# Substitutions in an antibody Fv against a molybdopterin synthase sulfur carrier subunit

Target, the molybdopterin synthase sulfur carrier subunit from Chloroflexota: MKVLLFATLKERAGAPRIDVRLDGATTVAAFRALVAAQHPTLGPLLPQALVAVNQEFAFEEDAISPTDEVAIFPPVSGG

Starting Fv: VH: EVKLVESGPELKKPGETVKISCKASGFTDTLYLMNWVKQAPGKGLKWMGWILSGSGITTYADDFKGRFAFSLETSASTAYLQINNLKNEDTATYFCARSGIRRGAMEYWGQGTTLTVSS VL: DIVMTQAPATLSVTPGDRVSLSCRASQSVSKLLYWYQQKSHESPRLLLKYISTLVSGIPSRFSGSGSGSDFTLTINSVEPEDVGMYYCQNKMIFSSTFGGGTKLEIK

Backbone model:
């Protein structure tokens, strides 16, 4: 699935989007660990990042499925 | 009690700049979106975009990319809308509207700031 | 961008009438559909979120229905204080569109 990245996350990844392999539904909390495993350079920023799922910011217990649209925002503005 | 109080009416000439403020009080949430909405005289509502608290990330609707800037002054609990190079078509009431970050709708609205741009 | 089309433009009713206001999206908007009331010289007021969820403090005579691209706001028994403009809105994280509005007035 494609994941949109903003600000310092985008800068660290070197791209506005990343691919994340997801085989089935998970939670936002578990998804952070999955992204960190597949994209290690983002790991330090992910614990505090805001996650949006299907056009809305989500809670940690909310579901993410492979067909969902996901965006990740850093906790503070650029820097 | 929560509320949003916007700055008073503005009378401007084309080419000038205006900065409209929206002061929040009574909110406990530190993570929110501040939306701005334009309503031209006798017309409907037009969403302009939002600014995210904390990070300051902004999103502008296509018609409001360029001359429009959102900002926050966290220490004063105040959001700002700045409009540069004013045009007659900017004559409208501008609302701030606050939504909570997670599953938040635009539940809280300022009273609106009336801007008149005329030669 | 998604176009939100509201009908009718004006609706004149008698107190006690059941009325329905239409909102159609140019493409599917899932559950991201909201309804607002704006009385003369006032700020908009959120009535319903996610198509049908009534906001706290809003009278139960207001209800919402629909799915995909076709949505309805229903006022089960109109009261005189319901006079005003009604707007539907699709709101996604990076874009939003209001409908053109329906004016509700009392005969």
């Amino acid at each position: 699935m494609k994941v949109l990245l903003f600000a310092t996350l985008k800068e660290r990844a070197g791209a506005p989007r990343i691919d994340v392999r997801l085989d089935g539904a998970t939670t936002v909390a578990a998804f952070r660990a999955l992204v960190a495993a597949q994209h290690p350079t983002l790991g330090p920023l992910l614990p505090q990042a805001l996650v949006a799922v299907n056009q809305e910011f989500a809670f940690e217990e909310d579901a993410i499925s492979p067909t969902d649209e996901v965006a990740i925002f850093p906790p503070v503005s650029g820097g | 009690e929560v509320k949003l109080v916007e700055s008073g009416p503005e009378l401007k000439k084309p080419g000038e700049t205006v900065k409209i403020s929206c002061k929040a009080s009574g909110f406990t949430d530190t993570l929110y979106l501040m939306n701005w909405v334009k309503q031209a005289p006798g017309k409907g509502l037009k969403w302009m975009g939002w600014i995210l608290s904390g990070s300051g990330i902004t999103t502008y609707a296509d018609d409001f990319k360029g001359r429009f800037a959102f900002s926050l002054e966290t220490s004063a609990s105040t959001a700002y809308l700045q409009i540069n190079n004013l045009k007659n078509e900017d004559t409208a009431t501008y609302f701030c509207a606050r939504s909570g970050i997670r599953r938040g709708a635009m539940e809280y609205w300022g009273q609106g700031t009336t801007l008149t741009v005329s030669s | 961008d998604i176009v939100m089309t509201q009908a009718p433009a004006t609706l004149s009713v008698t107190p006690g009438d059941r009325v329905s206001l239409s909102c159609r999206a140019s493409q599917s908007v899932s559950k991201l559909l909201y309804w607002y009331q704006q009385k003369s010289h006032e700020s908009p007021r959120l009535l319903l979120k996610y198509i049908s969820t009534l906001v706290s403090g809003i009278p139960s005579r207001f209800s919402g229905s629909g799915s995909g691209s076709d949505f309805t706001l229903t006022i089960n028994s109109v009261e005189p204080e319901d006079v005003g403009m009604y707007y539907c809105q699709n709101k996604m994280i990076f874009s939003s569109t209001f409908g053109g509005g329906t004016k509700l007035e009392i005969k």

The target site comprised strand residues L50, A52, A71 and F73, plus loop residues F6, A7, N54 to F57, F59, E61, D62 and P74 to S77. Numbering is sequential along each chain, and Fv residues are marked heavy or light. All structures and binding effects are model predictions, and experiments might show otherwise.

## Heavy G54->P + light M92->D

Heavy G54 in CDR-H2 grazed target S77, and light M92 in CDR-L3 lay against target Q55. Computed binding fell sharply, and both substitutions were dropped. The variant could not be placed reliably. Proline may have strained the loop, or aspartate may have been unwelcome near an acidic surface.

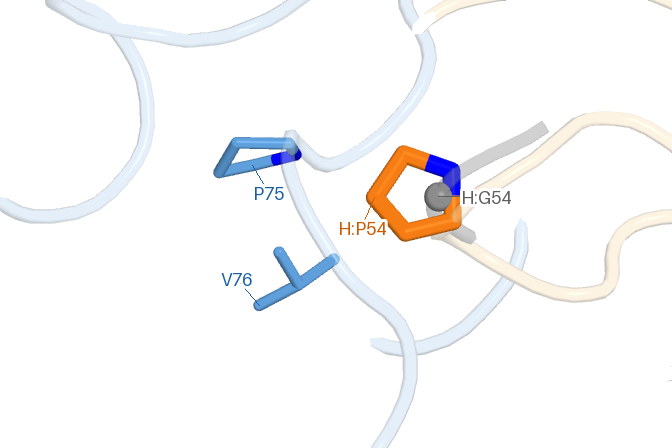
Heavy G54->P near target P75 and V76, with old side chains gray, new ones orange and target residues blue. In every panel, a dashed line is a polar contact in that particular model; only those that persist from model to model count as bonds in the text.

## Light L32->I + light M92->Q

Light L32 in CDR-L1 touched target Q55 and E56, while light M92 shared Q55. The pair was computed to be unfavorable and was discarded. With the pose uncertain, contacts offered no explanation.

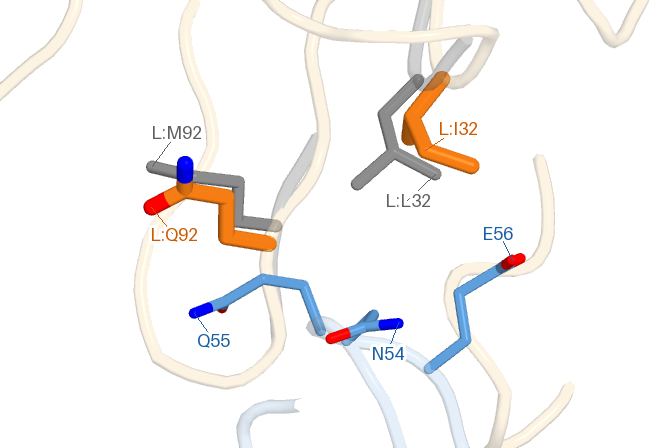
Light L32->I + light M92->Q, laid onto the earlier pose, with target N54, Q55 and E56.

## Heavy L52->N

Heavy L52 in CDR-H2 made a nonpolar contact with target L50. Computed binding was essentially unchanged, so leucine stayed. The pose shifted, and asparagine hydrogen-bonded to the target V76 backbone. New contacts, including heavy W50 with target G79, may have offset losses such as heavy L31 with target L50 and heavy L33 with target F57.

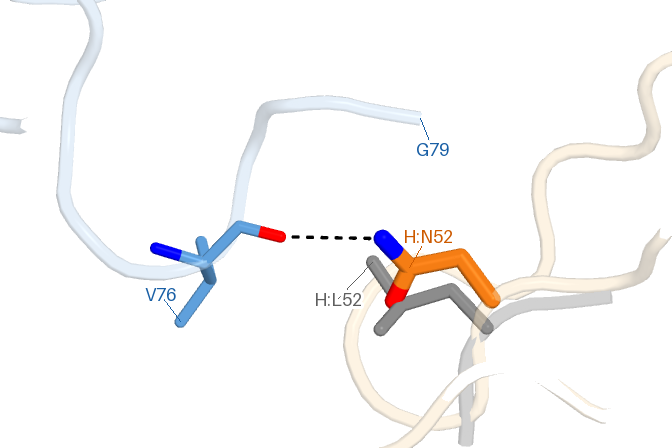
Heavy L52->N with target V76 and G79, the old binder laid onto the new pose.

## Heavy L31->I + heavy L52->S + light L32->F

Both heavy leucines rested against target L50, and light L32 met target Q55 and E56. Computed binding dropped steeply, and the starting design remained the best design so far. No dependable pose emerged. Serine may have left L50 poorly covered, or phenylalanine may have crowded the Q55 loop.

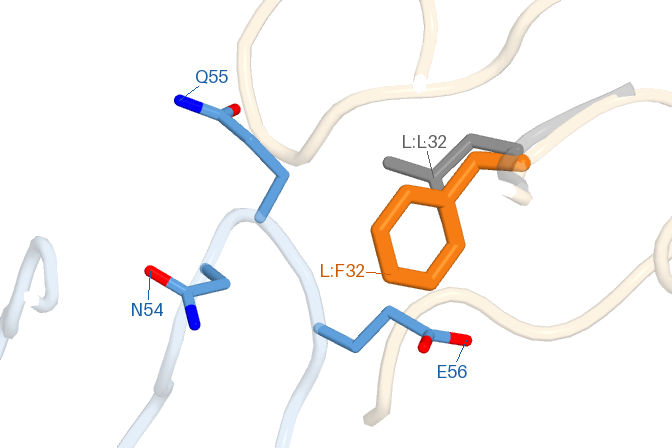
Light L32->F, laid onto the earlier pose, with target N54, Q55 and E56.

## Heavy S99->T + light I93->L

Heavy S99 in CDR-H3 had no persistent contact with the target. Light I93 touched target Q55, F57 and F73, and its backbone hydrogen-bonded to Q55. Computed binding went up, making this the best design so far.

Leucine kept those interactions, and threonine stayed off the target. Heavy L52 gained target F57, while heavy R102 lost target A58. Leucine may have fitted the aromatic rings better, or threonine may have steadied CDR-H3, but the effects were not separated.

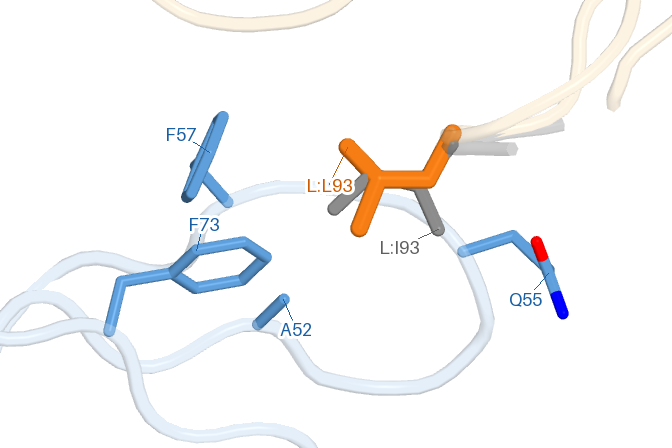
Light I93->L with target A52, Q55, F57 and F73.

## Light F94->L

Light F94 lay against target F6 and F73. This substitution was computed to be favorable and was carried forward. Leucine kept F6 but gave up F73, while heavy I57 gained target A7 and heavy L52 lost target F57. A smaller hydrophobic side chain plausibly let the neighboring loops settle more comfortably.

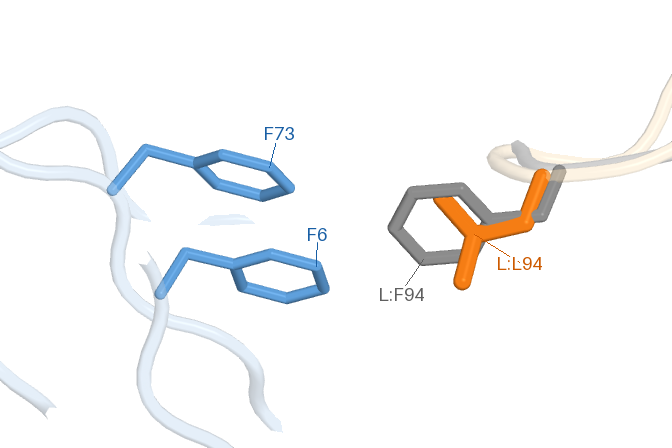
Light F94->L with target F6 and F73.

## Heavy R102->T

Heavy R102 in CDR-H3 leaned on target F59. Computed binding held about level, and the substitution was not adopted. Threonine touched target A58 and F59, suggesting that arginine's length and charge were dispensable here.

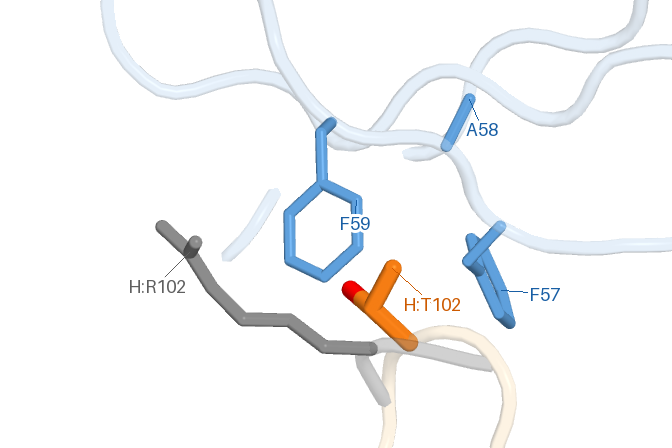
Heavy R102->T with target F57, A58 and F59.

## Heavy I101->R + light L32->Y + light Y34->F

Heavy I101 covered target F57, light L32 touched target Q55 and E56, and light Y34 brushed E56. The combination was computed to be strongly unfavorable and was set aside.

Arginine met target F59 instead of F57. Tyrosine touched target N54 and Q55 and hydrogen-bonded to the N54 backbone, while phenylalanine made no lasting contact. Heavy I57 also lost target A7. Removing isoleucine from F57 and both light-chain contacts from E56 may have outweighed the gains.

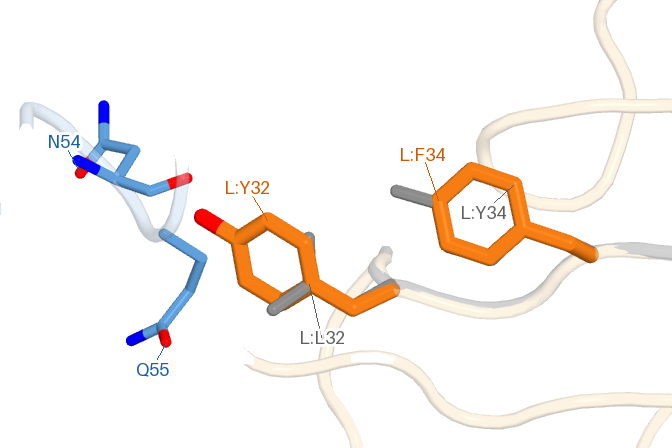
Light L32->Y + light Y34->F with target N54 and Q55, the old binder laid onto the new pose.

## Heavy L52->V + heavy R102->I + heavy R103->K

Heavy L52 by now spanned target L50 and F73. Both arginines touched target F59, and heavy R103 formed a salt bridge with target D62. Computed binding went down substantially, so none of these was kept.

Valine lost steady hold of the target. Isoleucine touched target F57, A58 and F59. Lysine retained F59 and the salt bridge, adding E56 contact and a backbone hydrogen bond with F57. The gap at heavy 52 was a plausible cost, though lysine may also have substituted imperfectly for arginine.

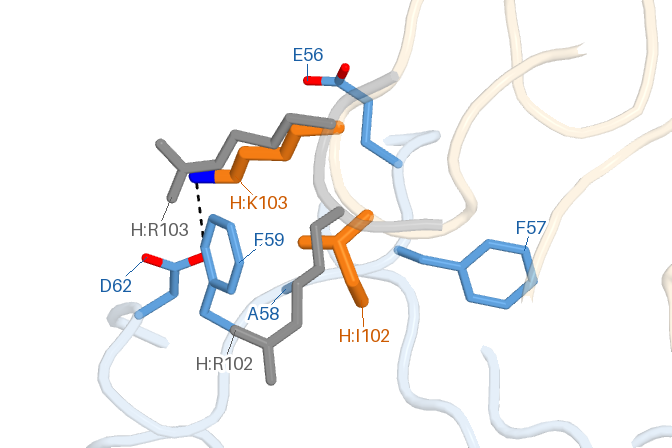
Heavy R103->K + heavy R102->I with target E56, F57, A58, F59 and D62.

## Heavy G54->V + light M92->T

Heavy G54 skimmed target V76, and light M92 contacted target Q55. Computed binding declined, leaving the best design so far in place. Valine found no stable partner, threonine kept Q55, and heavy I101 moved from target F57 to F59. The backbone of heavy S55 gained a hydrogen bond to target S77. Losing glycine's flexibility or methionine's reach could explain the decline.

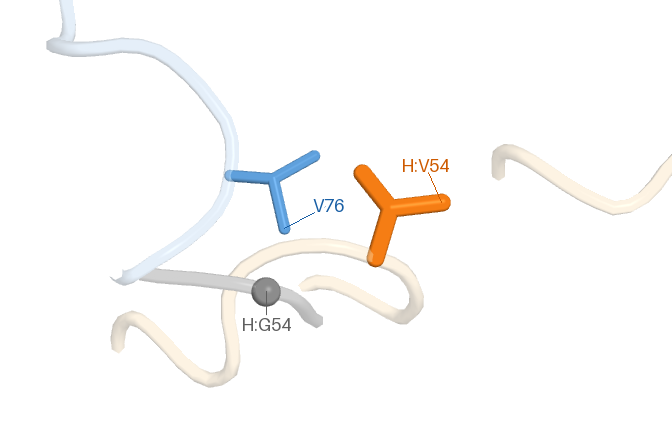
Heavy G54->V with target V76.

## Light L32->M + light M92->Q

Light L32 bordered target Q55 and E56, with light M92 also against Q55. These substitutions were computed to be unfavorable and were not retained. Methionine touched only E56, glutamine kept Q55, and heavy S55 gained the backbone hydrogen bond to target S77. Such modest changes did not clearly explain the result, though glutamine's polarity was a suspect shared with the earlier pairing.

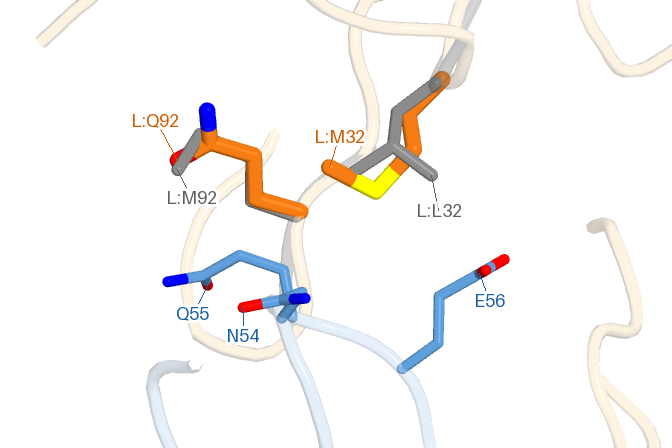
Light L32->M + light M92->Q with target N54, Q55 and E56.

## Light K91->Y

Light K91 in CDR-L3 did not consistently reach the target. The substitution was computed to be about neutral, and lysine was kept. Tyrosine did not engage the target either, which probably explained the tolerance.

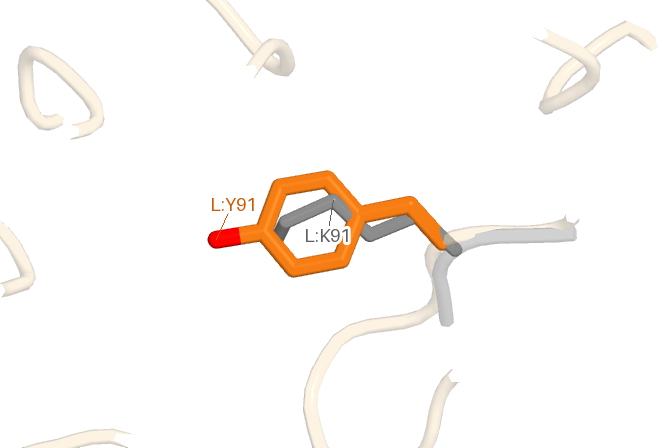
Light K91->Y, with no target residue close enough to draw.

## Light L93->Q

Light L93 nestled among target Q55, F57 and F73, with its backbone hydrogen-bonded to Q55. Computed binding plunged, and leucine stayed. The variant had no trustworthy pose. Glutamine could in principle make the same backbone bonds, so the likely problem was burying its polar amide against aromatic rings.

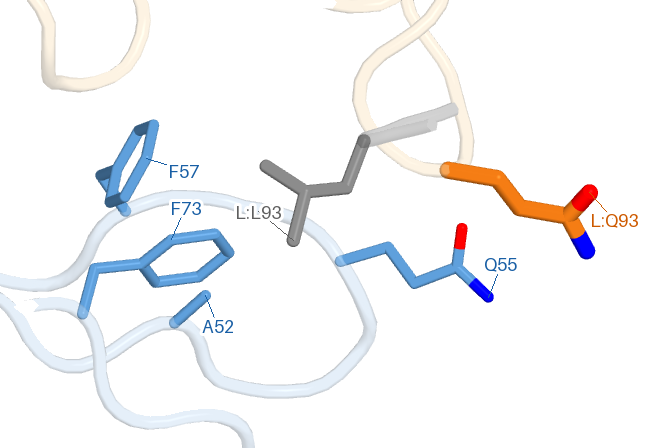
Light L93->Q with target A52, Q55, F57 and F73.

## Heavy R102->T + heavy M106->S + light K31->H

Heavy R102 contacted target F59, whereas heavy M106 and light K31 had no regular target partners. Computed binding rose, and all three substitutions entered the best design so far.

Histidine hydrogen-bonded to target E56, threonine only grazed F59, and serine stayed off the target. Heavy R103 added a salt bridge to target E61, and the heavy S55 backbone bonded to target S77. Since heavy R102->T alone had been about neutral, the gain probably required at least one of its companions.

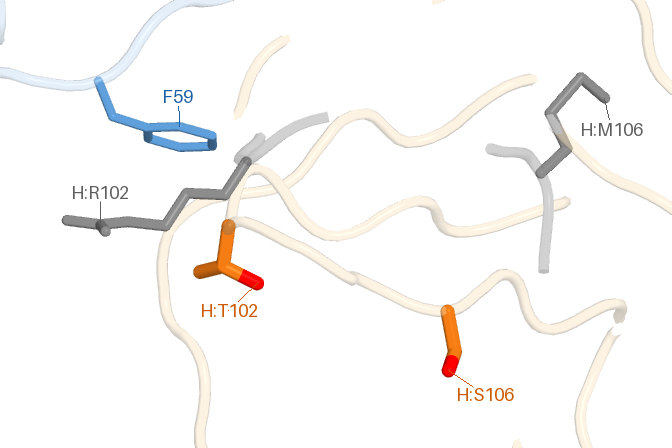
Heavy R102->T + heavy M106->S with target F59.

## Heavy G54->D + heavy S55->G + light L93->I

Heavy G54 lightly touched target P75, V76 and S77. Heavy S55 met V76 and bonded to S77 through its backbone. Light L93 contacted target A52, Q55, F57 and F73. Together, the substitutions were computed to be highly unfavorable, and they were dropped.

Aspartate touched V76, but glycine at heavy 55 disengaged, and heavy L52 lost F73. Isoleucine preserved leucine's contacts and backbone bonds. This pointed toward a disturbed CDR-H2, without excluding a cost from restoring isoleucine.

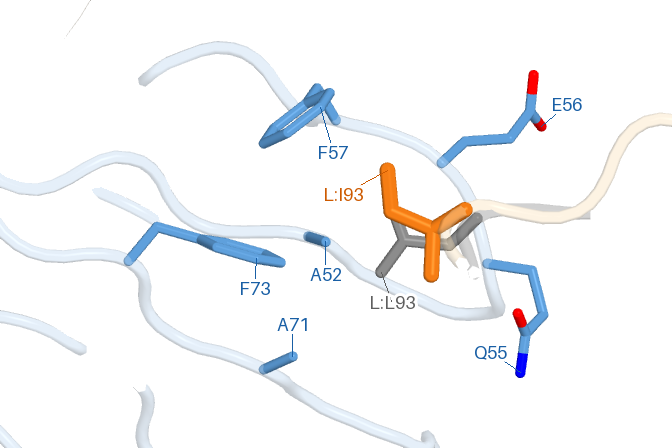
Light L93->I with target A52, Q55, E56, F57, A71 and F73.

## The resulting design

The best design overall carried heavy S99->T + heavy R102->T + heavy M106->S + light K31->H + light I93->L + light F94->L. Its computed binding was far above that of the start, and its interface was predicted with confidence.

Final Fv: VH: EVKLVESGPELKKPGETVKISCKASGFTDTLYLMNWVKQAPGKGLKWMGWILSGSGITTYADDFKGRFAFSLETSASTAYLQINNLKNEDTATYFCARTGITRGASEYWGQGTTLTVSS VL: DIVMTQAPATLSVTPGDRVSLSCRASQSVSHLLYWYQQKSHESPRLLLKYISTLVSGIPSRFSGSGSGSDFTLTINSVEPEDVGMYYCQNKMLLSSTFGGGTKLEIK

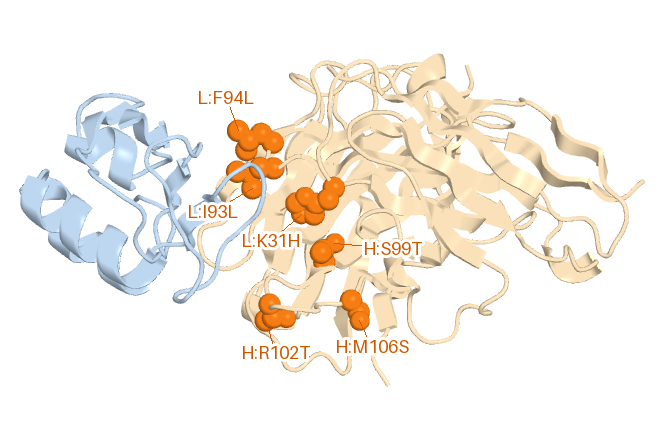
The final complex, with the target pale blue, the binder pale orange and side chains differing from the start as orange spheres.

## What this target wants

The predictions favored aliphatic side chains over the target's hydrophobic face. Light L93 was central, covering target A52, F57 and F73 while bonding to Q55 through its backbone. At light 94, leucine was preferred to phenylalanine beside target F6. Heavy L33 and I101 covered target F57, heavy L31 and L52 covered target L50, and heavy I57 met target A7, F73 and P74.

At the polar edge, the favored design placed hydrogen-bond donors, light H31 and Y50, against target E56. Heavy R103 supplied positive charge to target E61 and D62, and the heavy S55 backbone held target S77. Heavy 102 tolerated threonine, light 91 tolerated tyrosine, and heavy 52 accepted asparagine with a shifted pose.

The clearest thing to avoid was polar glutamine at light 93. The predictions also favored keeping heavy G54, light L32 and light M92. Every variant that changed one of them lost computed binding, although always with other substitutions present, so their individual importance remained uncertain.